The target is the transcriptional repressor DicA from Eubacteriales.

Target sequence: MLDLYKNIKERRLALKMSQDTLAELTGYKDRSSIAKIEKGDVDISESKIRDFAKALKTTPQELMGWDEPEKPTTIAAHFDGDEYTPEELDEIKAFAEFVKSKRK

Starting minibinder: SGRLERLQRRLRRLTRIHDILMAITRRLKRQGADPAKISEYLDLASYAFDEIVETEKAIRREMQ

Every structure and binding effect here, however plausible, is computed rather than measured.

Problem: Are T15W, H18F, I20V and A45F together predicted to weaken or strengthen the starting binder's hold on the target?

Solution: Weaken, greatly. Binder H18 originally hydrogen-bonds to the backbone of target L13, and binder I20 rests against target Y84, E88 and I92. The variant has no reliable pose, so its contacts are unknown. The starting binder remains the running best.

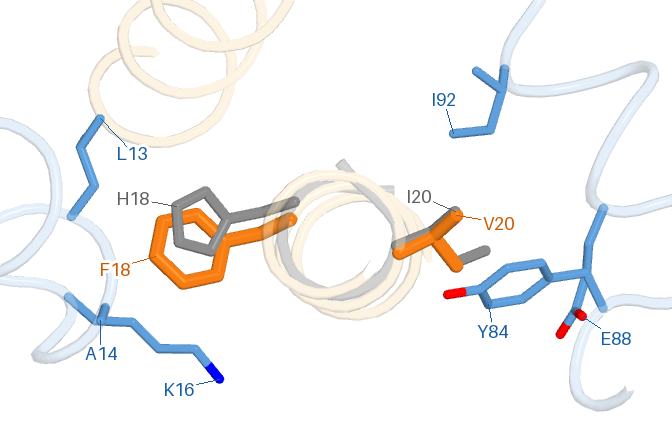
I20V and H18F, overlaid on the earlier pose near target L13, K16 and Y84, with old side chains gray, new ones orange and target residues blue. Dashes in these pictures mark polar contacts in a single prediction; a bond that most other predictions lack is treated as absent in the text.

Problem: True or false: R13S with R16N is expected to cost the running best some binding.

Solution: True, predicted binding is lost. These first-helix arginines form salt bridges with target E91 and E88. Short, neutral replacements cannot, which may be why this design finds no convincing pose.

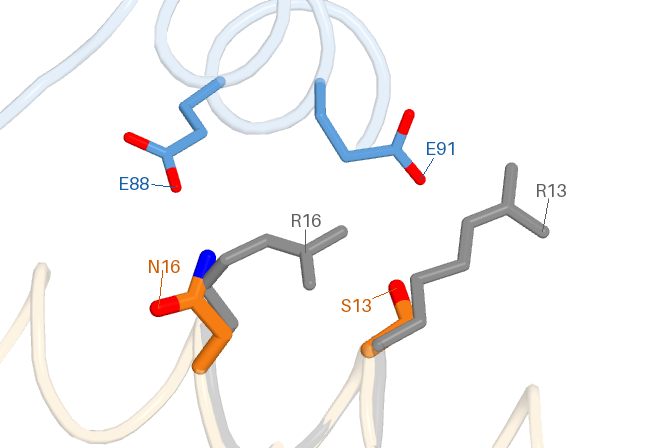
R16N and R13S, overlaid on the earlier pose near target E88 and E91.

Problem: Do I20V, M22L, R26F and R30L reduce the running best's predicted affinity?

Solution: Yes, it seems to decrease. The substitutions alter binder M22, which lies against target E10, L13 and A14, shorten I20, and remove the charge that pairs R30 with target D80. With the new pose uncertain, none can be singled out.

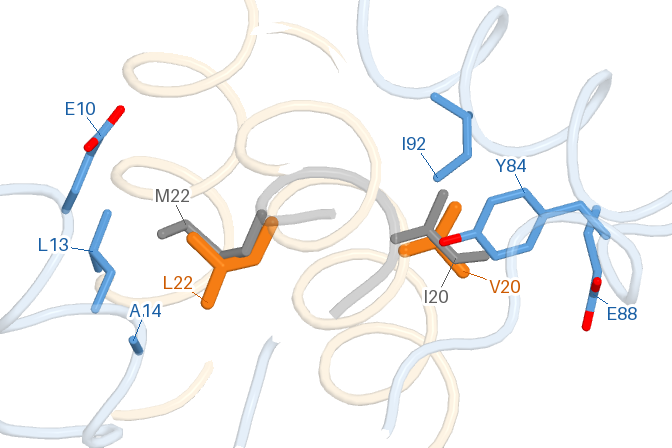
M22L and I20V beside target L13, A14, Y84 and I92.

Problem: Classify the H18F, I20L, L42I, F49Y variant as enhancing, reducing or neutral for predicted affinity.

Solution: Strongly enhancing. Binder Y49 keeps the aromatic ring against target L13, K16 and M17 and adds a hydrogen bond to the K16 backbone. Binder F18 gives up histidine's hydrogen bond but keeps its packing, while L20 retains isoleucine's partners. In the second helix, binder I42 trades target L13 for L2 and K6, and nearby P35, I38 and S39 gain contacts with the target's N-terminal stretch. This broader footprint may explain the gain, though credit is shared. All four carry forward into the new running best.

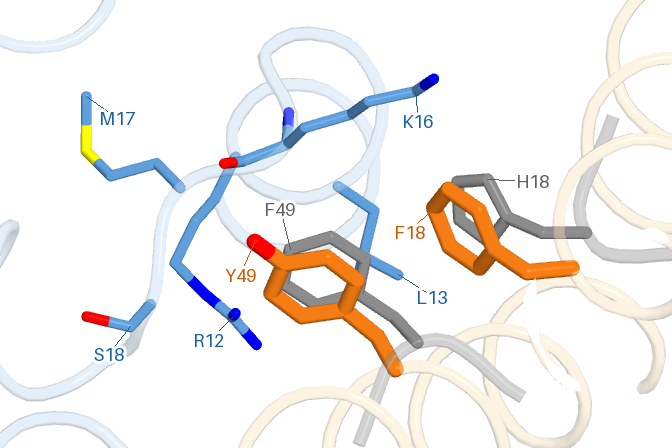
F49Y and H18F beside target L13, K16 and M17.

Problem: Is I17F predicted to weaken or strengthen binding?

Solution: Weaken, sharply. Binder I17 sits against target E91 and F95. Phenylalanine instead touches I92, F95 and A96, and binder Y47 loses target F98. The larger ring probably disturbs the packing around it.

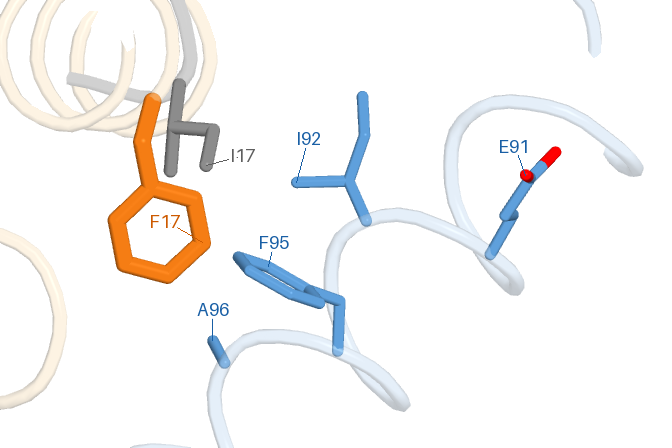
I17F among target E91, I92, F95 and A96.

Problem: True or false: R13K, I42G, D43S and Y47N would cost modelled binding.

Solution: True, and heavily. The design gives up binder I42's side chain, D43's salt bridges to target K6 and K9, and Y47's ring against target F95, F98 and V99. No dependable pose emerges, plausibly because so many second-helix anchors go at once.

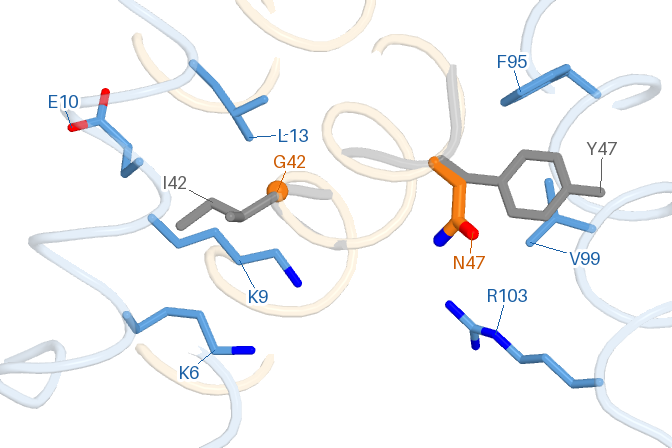
Y47N and I42G, overlaid on the earlier pose near target K6, K9, F95 and V99.

Problem: Does L20I reduce predicted affinity?

Solution: No, it seems steady. Both isomers contact target Y84, E88 and I92, suggesting that either fits. This reversal also implies that I20L contributes little to the earlier gain. The running best keeps leucine.

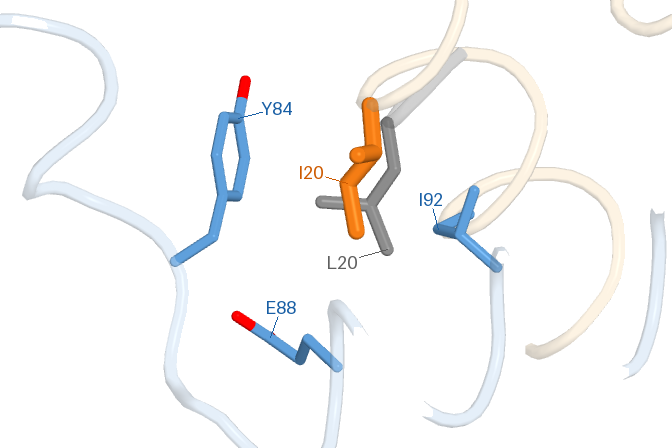
L20I beside target Y84, E88 and I92.

Problem: Classify A23R with Y47L as enhancing, reducing or neutral for computed affinity.

Solution: Strongly reducing. Binder R23 makes a new salt bridge with target E88, but L47 retains only target V99 of tyrosine's three partners, and the pose shifts. The charge pair may be poor compensation for the lost aromatic packing.

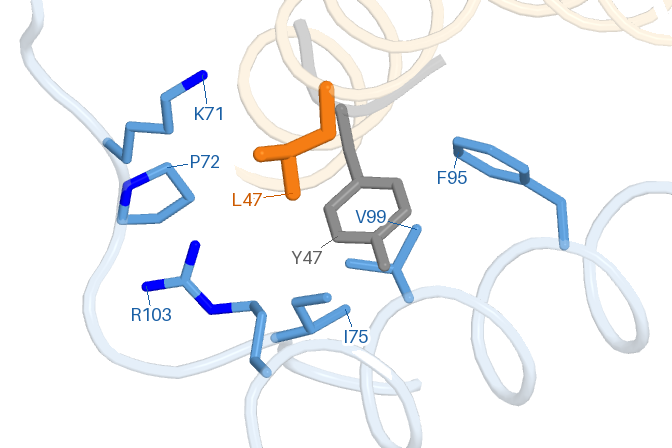
Y47L near target F95 and V99, with the old binder overlaid on the new pose.

Problem: Are L21V and R27M together expected to weaken or strengthen binding?

Solution: Weaken. Binder L21 spans target I92 and F95, whereas the shorter valine reaches only I92. Binder M27 loses arginine's contact with target D82 and merely grazes F79 and D80. Either loss could matter.

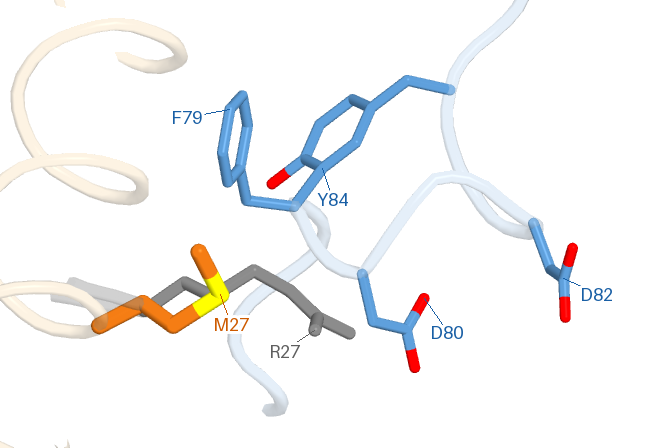
R27M near target F79, D80, D82 and Y84.

Problem: True or false: A23I, R27S, P35L and I42A would cost predicted binding.

Solution: True, by a wide margin. Binder I42 lies across target L2, K6, K9 and E10, a span that alanine probably cannot cover, and P35 touches target M1. The variant's placement is too uncertain to assign blame.

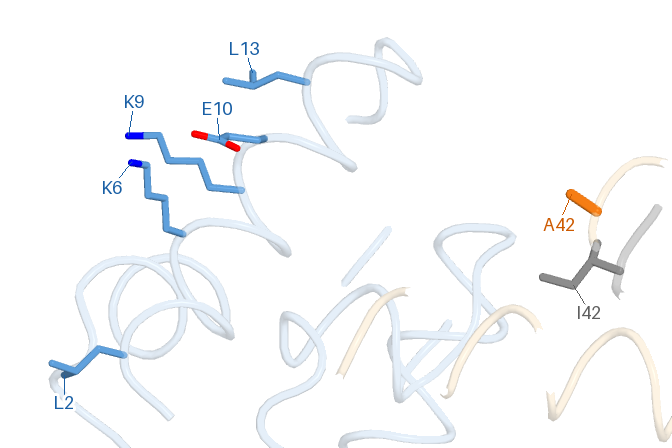
I42A near target L2, K6, K9 and E10.

Problem: Do R13Q, L20F, A23H and I24V reduce modelled affinity?

Solution: Yes, it seems to fall steeply. Binder F20 swaps target E88 for L89, while V24 loses isoleucine's steady contact with target Y84 and I92. Binder Q13 and H23 only brush the target. Redistributing bulk may spoil the fit around Y84.

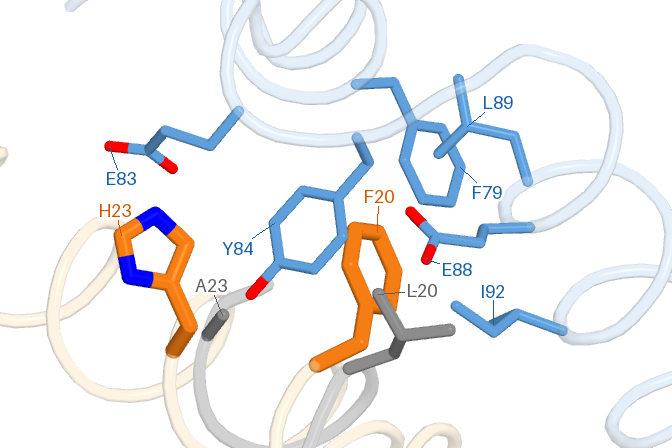
L20F and A23H near target Y84, E88, L89 and I92.

Problem: Classify the F18L, A45V, Y47P, Y49M variant as enhancing, reducing or neutral for predicted affinity.

Solution: Strongly reducing. The binder loses three interface rings and Y49's hydrogen bond to target K16, and proline is likely to disrupt its second helix. No trustworthy pose remains.

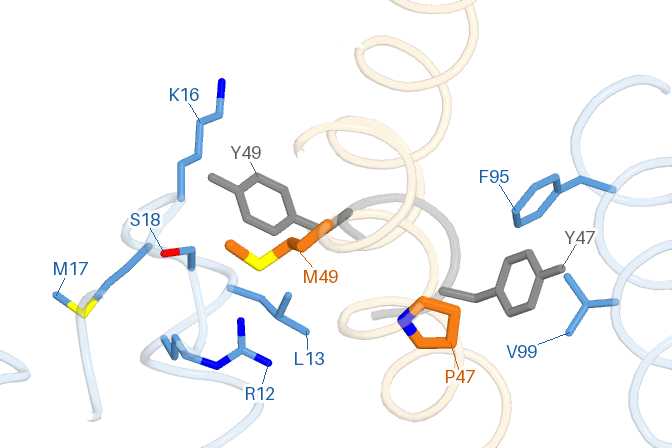
Y49M and Y47P, overlaid on the earlier pose near target K16, M17, F95 and V99.

Problem: Are A23S and R27N together predicted to weaken or strengthen binding?

Solution: Strengthen. Binder A23 only skims target D82 and Y84, and R27 leans on D82. Now binder S23 hydrogen-bonds to target Y84, and N27 to E83 and Y84. Compact polar side chains appear to suit this loop. The pair joins the running best.

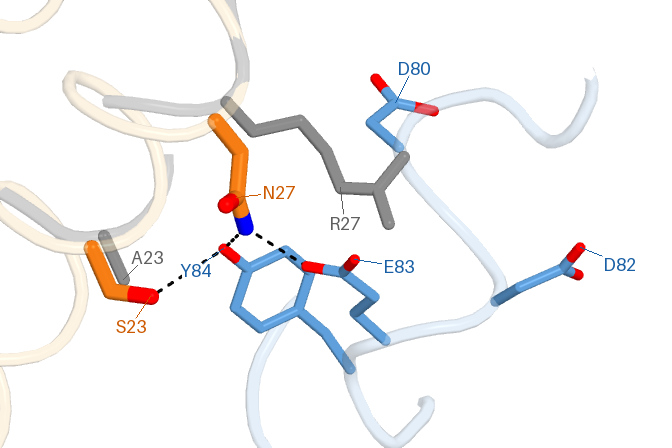
R27N and A23S beside target D82, E83 and Y84.

Problem: True or false: K29Y with Y41V is expected to cost binding.

Solution: True, the predicted loss is large. Binder Y29 lies against target L2 and E10 but cannot replace lysine's salt bridge with E10. Binder V41 loses tyrosine's faint contact with target I92. The missing charge is one possible cause; altered packing within the binder is another.

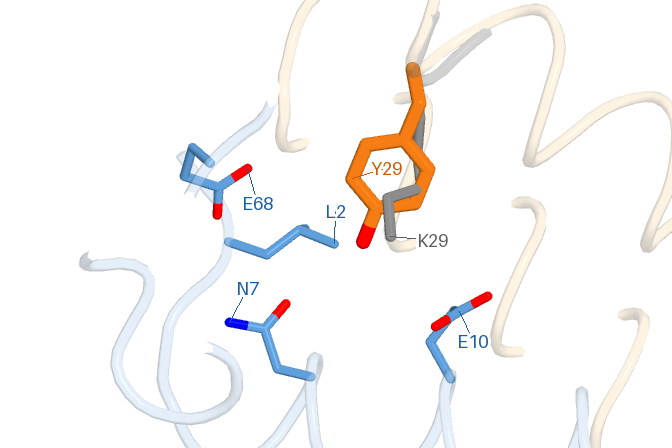
K29Y near target L2, N7 and E10.

Problem: Does S46G reduce predicted affinity?

Solution: No, it seems to increase. Binder S46 presses on target L13, whereas glycine only brushes K9 and L13. Less contact does not itself explain a gain, but removing the side chain may let the helix settle closer. G46 enters the running best.

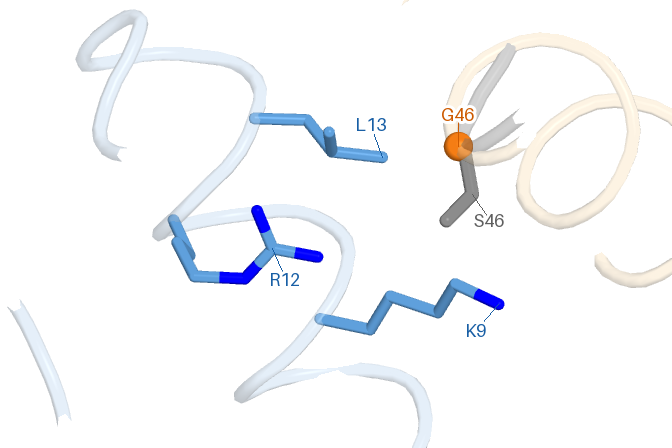
S46G beside target K9, R12 and L13.

Problem: Classify I24L with I38Y as enhancing, reducing or neutral for computed affinity.

Solution: Strongly reducing. Binder L24 keeps target Y84 and I92, but Y38 loses isoleucine's packing against target L2 and just grazes D3. Binder D19 also loses its salt bridge with target K16. Tyrosine may be too bulky here, though neither substitution is tried alone.

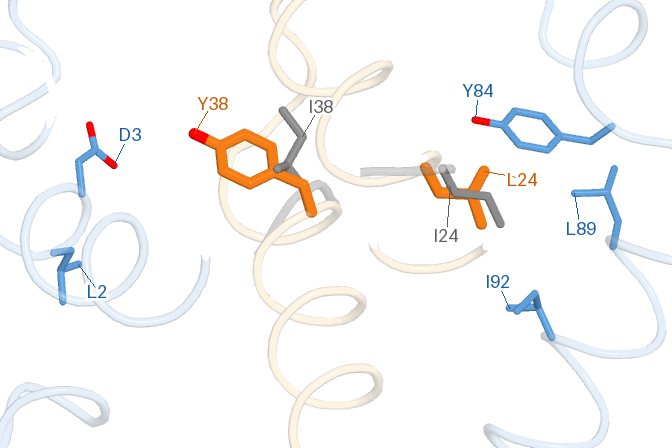
I24L and I38Y near target L2, D3, Y84 and I92.

The overall best carries H18F, I20L, A23S, R27N, L42I, S46G and F49Y. It is predicted to bind far better than the starting binder, with a confidently modelled interface.

Final sequence: SGRLERLQRRLRRLTRIFDLLMSITRNLKRQGADPAKISEYIDLAGYAYDEIVETEKAIRREMQ

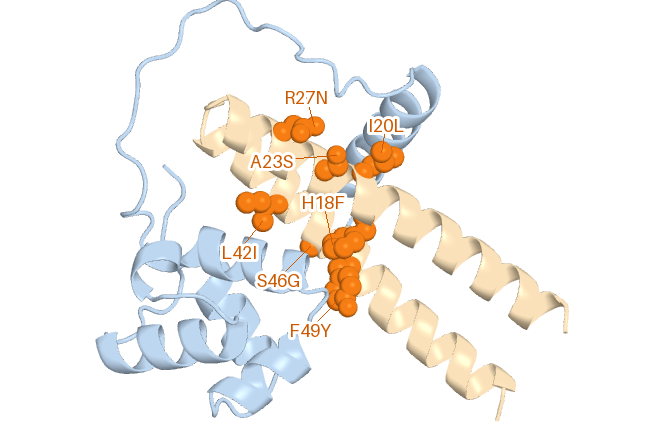
The final complex, with the target pale blue, the binder pale orange and side chains that differ from the start as orange spheres.

The predictions favor a binder that grips both ends of the target's sequence. Toward the C-terminus, target Y84, I92, F95, F98 and V99 take aliphatic side chains at binder 17, 20, 21 and 24 and a tyrosine at 47, while small hydrogen-bonding residues at binder 23 and 27 address Y84. Toward the N-terminus, target L13 and K16 take binder F18 and Y49, with glycine at 46, and the surface around target L2 and K6 takes isoleucines at binder 38 and 42. Complementary charges complete the fit: binder R13 and R16 with target E91, binder K29 with target E10, and binder D19 and D43 with the target's lysines.

The clearest thing to avoid is phenylalanine at binder 17. The combined substitutions also argue, less directly, against shrinking binder 21, 24 or 42, removing the ring at 47, enlarging 38, or discarding the salt bridges.